Designing a nanobody against ribosomal protein bS18

The target is bS18, a protein of the small subunit of the bacterial ribosome. The site is a largely helical surface that includes Tyr41 to Thr44 and Ala80 to Met92, with a mix of nonpolar and charged side chains.

Target sequence: MNARELKERRDKRKDQRNQKNAALKHKNCPFCEDKTLFVDYRDTKRLSKFTSEQGRILTRRTSGVCALHQRQLVNAIKHARHLAMLTFVSDMTR

Starting nanobody: QVQLVESGGGLVQPGGSLRLSCVASGFTLDGYIMNWFRQAPGKEREFVAGVGAAFNLIYYADSVKGRFTVSRDDAKNTVYLQMNSLKPEDTGVYYCKRRDLFTPDTLWGQGTQVTVSS

All structures and binding effects here are computed, and none is measured. Residues are numbered sequentially along each chain, without an antibody numbering scheme. Each round makes replacements in the incumbent, the best design so far. At first that is the starting nanobody, which has no reliable pose on the target.

In round one, the predicted effect of I33M in CDR1 and F102K in CDR3 is a reduction in binding. Neither design docks convincingly, so there are no contacts to explain the drop.

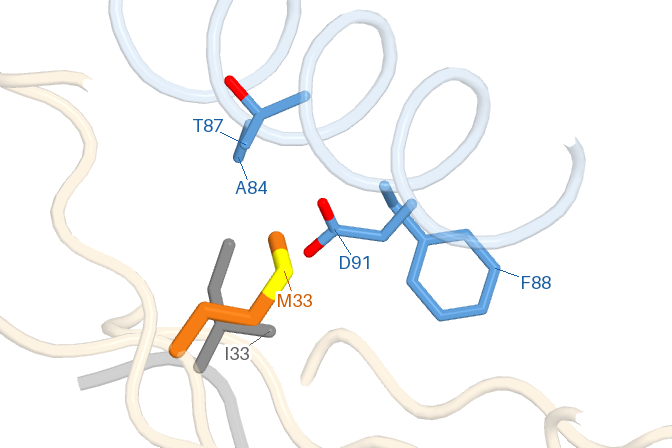
I33M near target Ala84, Thr87, Phe88 and Asp91, with the old side chain gray, the new one orange and the target blue. Each close-up shows one of several predicted models, with close polar atoms joined by dashes; the text counts only contacts that most of the models share.

Round two modifies CDR2 through G52F and F55L, and predicted affinity rises sharply. A defined pose appears: the binder's Phe52 rests against target Thr44, Ala84 and Phe88, while its Leu55 meets Thr44, Ala80 and Arg81, with a backbone hydrogen bond to Arg81. Covering this largely nonpolar patch probably anchors the loop, though the credit cannot be divided. Both replacements carry forward.

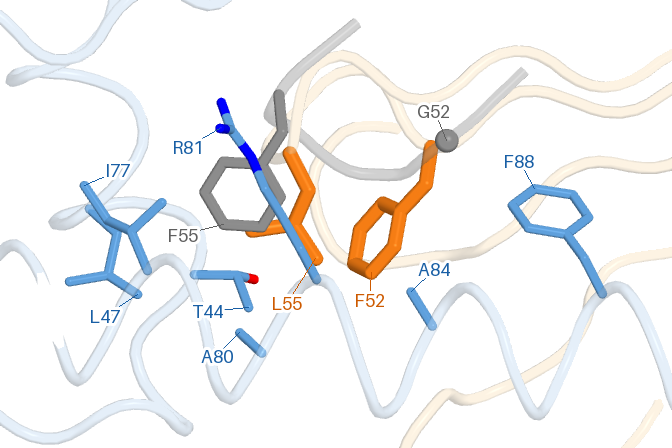
G52F and F55L with target Thr44, Ala80, Arg81, Ala84 and Phe88.

Next, consider G50D with L55G. The pair badly hurts modelled binding, and the pose dissolves. Glycine removes the leucine that lay against target Thr44, Ala80 and Arg81, while aspartate adds a charge where Gly50 grazed target Phe88. Either could be responsible.

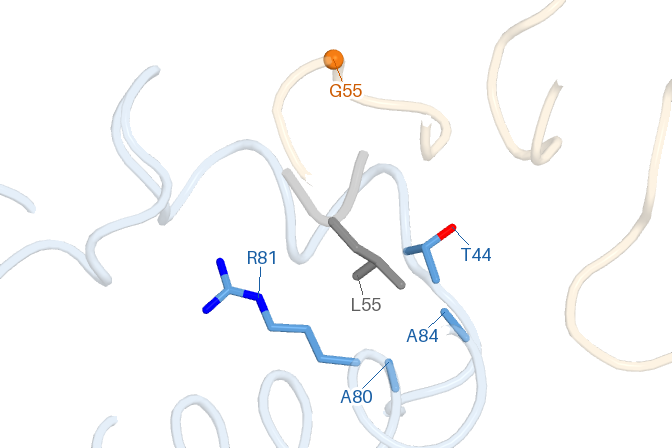
L55G laid onto the earlier pose, by target Thr44, Ala80, Arg81 and Ala84.

The F102N variant of round four is predicted to be a weaker binder than the incumbent. The Phe102 ring lay against target Tyr41, Arg42 and Leu83. Asparagine keeps only Arg42, adding a hydrogen bond to its backbone, which apparently cannot repay the lost nonpolar surface.

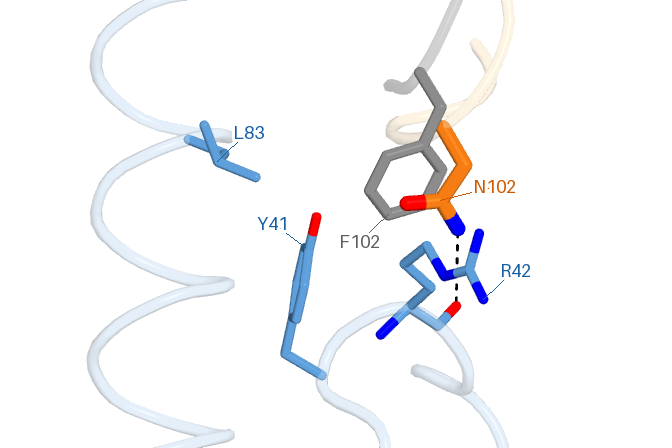
F102N beside target Tyr41, Arg42 and Leu83.

As for Y59P in CDR2, the binder is expected to bind worse. Tyr59 covered target Met85 and Phe88, whereas proline reaches Phe88 and Met92. The binder's Asn56 also loses its hydrogen bonds to target Thr51 and Arg81, suggesting that the loop has shifted.

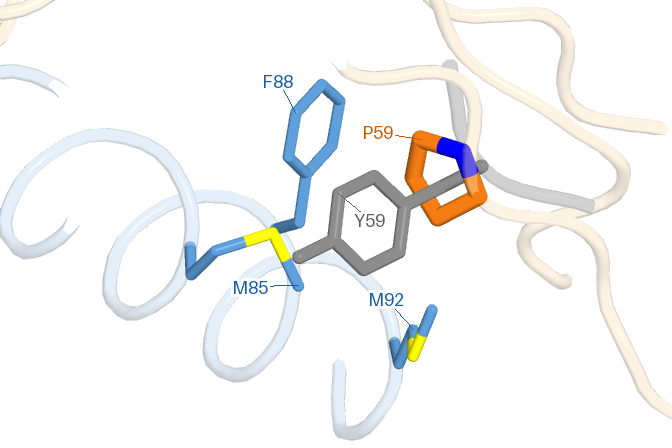
Y59P with target Met85, Phe88 and Met92.

Round six brings I58T and R99P, and the computed change in binding is a decrease. Position 58 makes no lasting contact as either residue. In CDR3, proline still touches target Thr87 but gives up Arg99's salt bridge to target Asp91, a plausible cost. CDR2 also loses contacts with target Thr44 and Thr51.

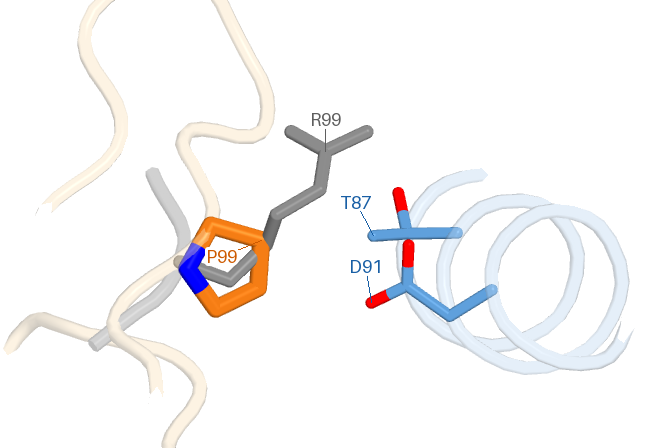
R99P next to target Thr87 and Asp91.

The predicted effect of F52I with A54V is a large reduction, leaving no dependable pose. Both original residues touched target Thr44, and Phe52 also reached Ala84 and Phe88. Isoleucine may fail to match the ring's span, or valine may crowd Thr44.

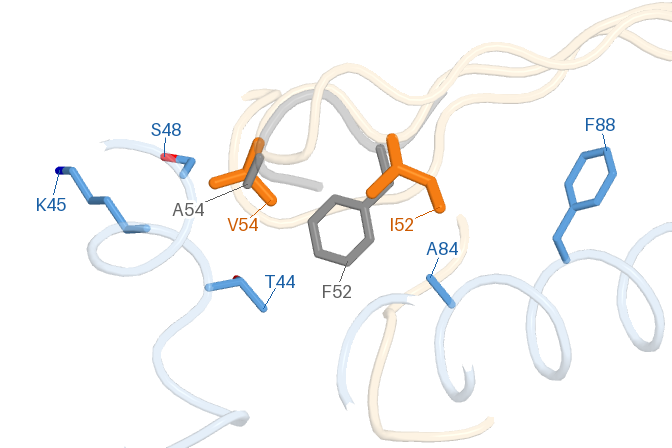
F52I and A54V near target Thr44, Ala84 and Phe88.

Round eight alters the binder through G50A and Y59G, and its predicted affinity falls. Ala50 makes fuller contact with target Phe88 than glycine did, but Gly59 lets go of Met85 and only brushes Phe88 and Met92. The binder's framework residue Phe47 loses Phe88 too. As with proline, removing the tyrosine ring seems costly.

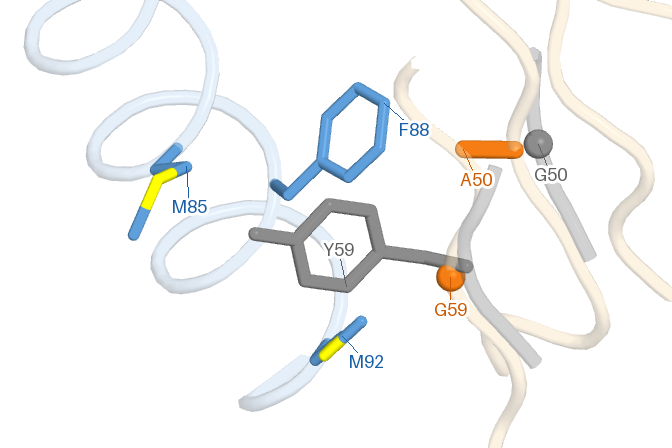
G50A and Y59G by target Met85, Phe88 and Met92.

Now take G50D alone. It severely harms modelled binding, and the pose is lost. The likely reason is that a carboxylate sits poorly against target Phe88, with the like-charged Asp91 nearby. This replacement could account for round three's collapse, so the separate cost of L55G is unknown.

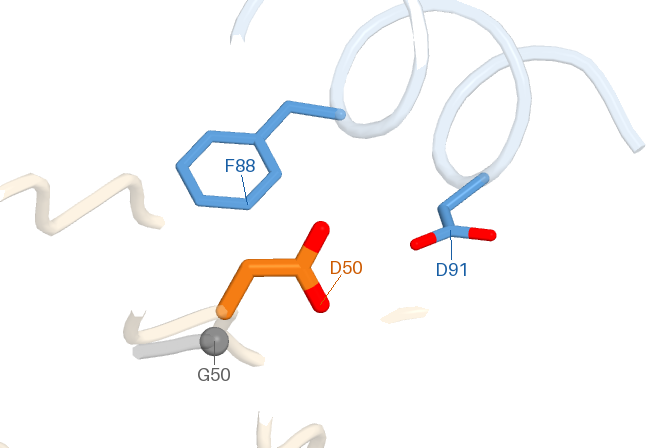
G50D near target Phe88 and Asp91.

The variant carrying F52L and L57W is predicted to be much the weaker binder, with no settled pose. Leu57 fitted against target Arg81, Met85 and Phe88, where tryptophan may be too bulky. Position 52 also loses its ring again, though again with a second change alongside.

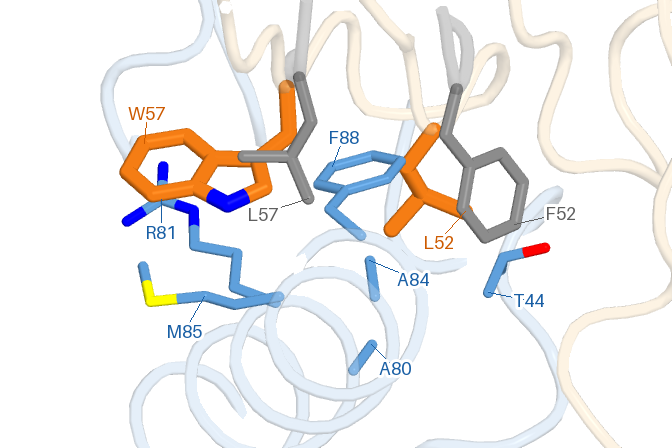
F52L and L57W among target Thr44, Arg81, Ala84, Met85 and Phe88.

With L101I in CDR3, the binder is expected to bind better. Leucine touched target Leu83 and Ala84, and isoleucine keeps both while adding Thr87. Branching closer to the backbone seems to suit this helix face, even though the binder's Phe47 slips off Phe88. This design becomes the incumbent.

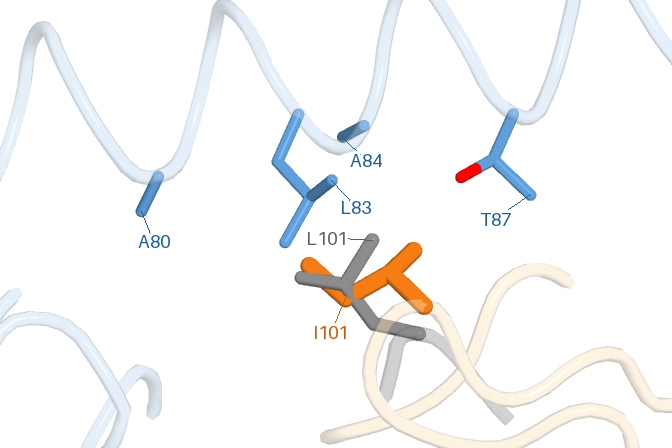
L101I against target Leu83, Ala84 and Thr87.

For R99K in round twelve, the computed change in binding is a steep decrease. Lysine keeps the Thr87 contact and the salt bridge to target Asp91, but lacks arginine's additional packing against Asp91. The binder's Lys97 also comes close to the like-charged target Arg94. Arginine's broad, flat tip may matter, although these contacts do not fully explain so large a fall.

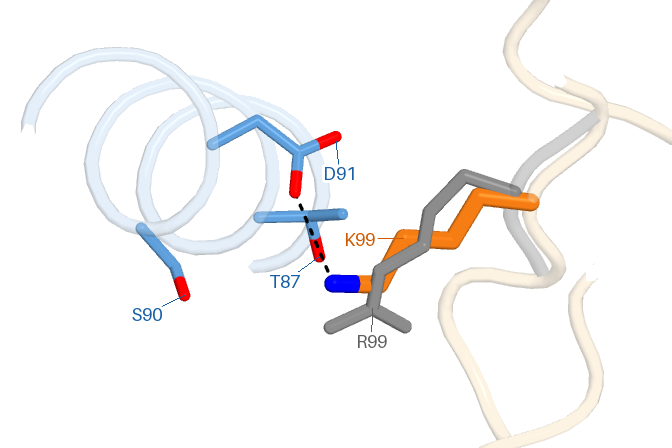
R99K with target Thr87, Ser90 and Asp91.

The predicted effect of N35D with I101R is a major reduction, and the binder no longer docks reliably. Asn35 in CDR1 hydrogen-bonded to target Asp91, which an aspartate would tend to repel. Arginine, meanwhile, puts a long, charged side chain where Ile101 fitted against target Leu83, Ala84 and Thr87. Either mismatch might suffice.

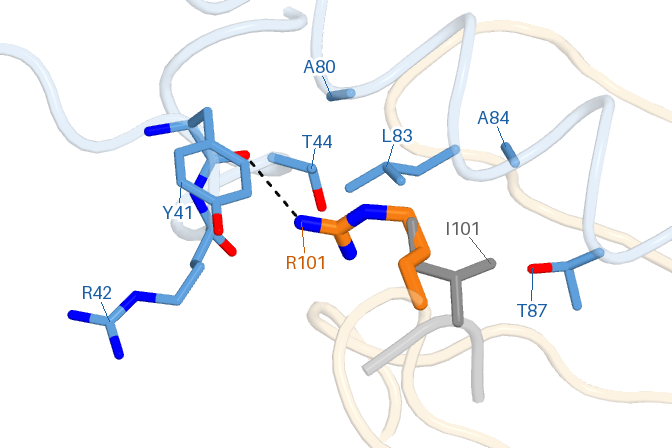
I101R near target Leu83, Ala84 and Thr87.

Round fourteen modifies the binder through Y59P and F102N together, and predicted affinity plunges. In the incumbent, Tyr59 covers target Met85, Phe88 and Met92, and Phe102 covers Tyr41, Arg42, Thr44 and Leu83. Each replacement alone left the previous incumbent docked, but losing both rings appears to leave too little to hold a pose.

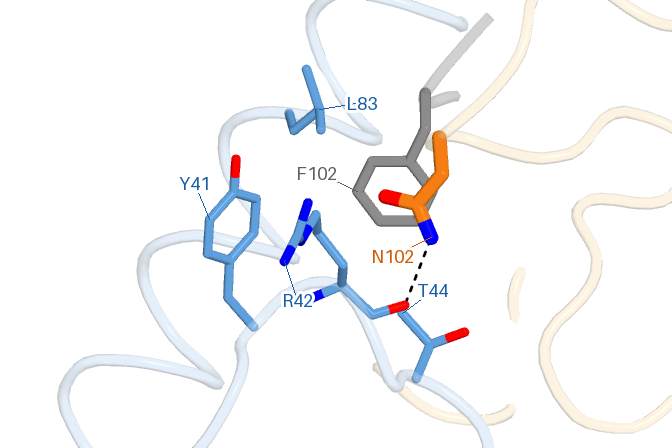
F102N by target Tyr41, Arg42, Thr44 and Leu83.

Turn next to I33W with N35V in CDR1. The pair helps modelled binding. Trp33 keeps isoleucine's contacts with target Thr87 and Phe88, adds Ala84, and hydrogen-bonds to the Ala84 backbone. Val35 gives up the hydrogen bond to Asp91 and makes no lasting contact, while the binder's Phe47 takes over from Phe52 on target Phe88. Tryptophan looks the likelier source of the gain, but it is not tested alone. Both join the incumbent.

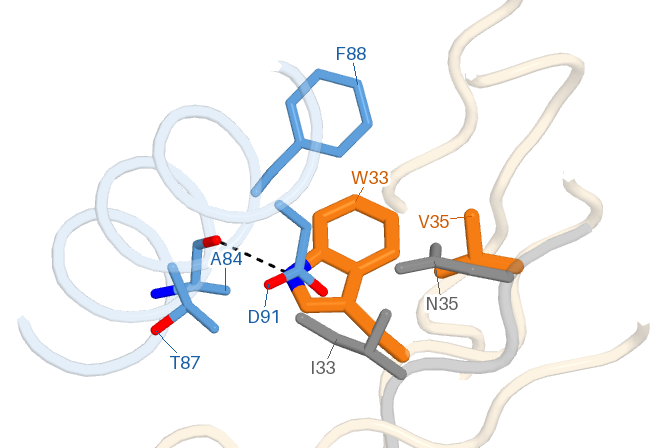
I33W and N35V with target Ala84, Thr87, Phe88 and Asp91.

The N56D and R99I variant is predicted to be a far weaker binder, without a credible pose. Asn56 hydrogen-bonded to target Thr51 and Arg81, and aspartate's side chain cannot donate such bonds. Isoleucine removes Arg99's salt bridge to target Asp91. Both polar links are plausible causes.

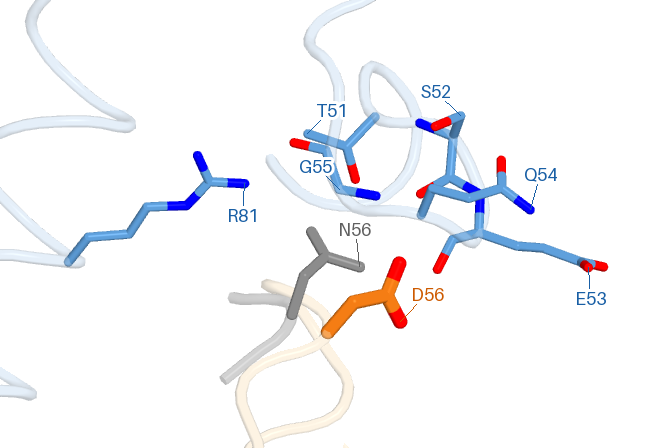
N56D laid onto the earlier pose, near target Thr51, Gly55 and Arg81.

The best design is the one from round fifteen, carrying I33W, N35V, G52F, F55L and L101I. It is predicted to bind far better than the start, with moderate confidence in the modelled interface.

Final nanobody: QVQLVESGGGLVQPGGSLRLSCVASGFTLDGYWMVWFRQAPGKEREFVAGVFAALNLIYYADSVKGRFTVSRDDAKNTVYLQMNSLKPEDTGVYYCKRRDIFTPDTLWGQGTQVTVSS

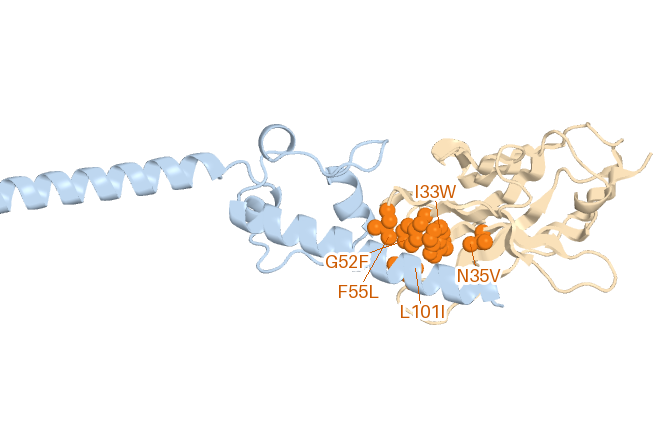
The final complex, with the target pale blue, the binder pale orange and side chains that differ from the start as orange spheres.

The predictions favor broad nonpolar coverage of the target's helical face. That means Phe52 and Leu55 over the patch formed by target Thr44, Ala80, Arg81 and Ala84, with Trp33 and Ile101 along Leu83 to Phe88. They also favor aromatic rings on the flanks: Tyr59 on target Met85 and Phe88, and Phe102 on Tyr41, Arg42 and Leu83. Among the polar contacts, Arg99 is preferred over lysine at target Asp91, which also pairs with the binder's Lys97, and Asn56 links to target Thr51 and Arg81.

The clearest things to avoid are aspartate at binder position 50, losing the rings at 59 or 102, and replacing Arg99. On the weaker evidence of paired replacements, the predictions also discourage aliphatic residues at 52, extra bulk at 54 or 57, and new charges at 35, 56 or 101.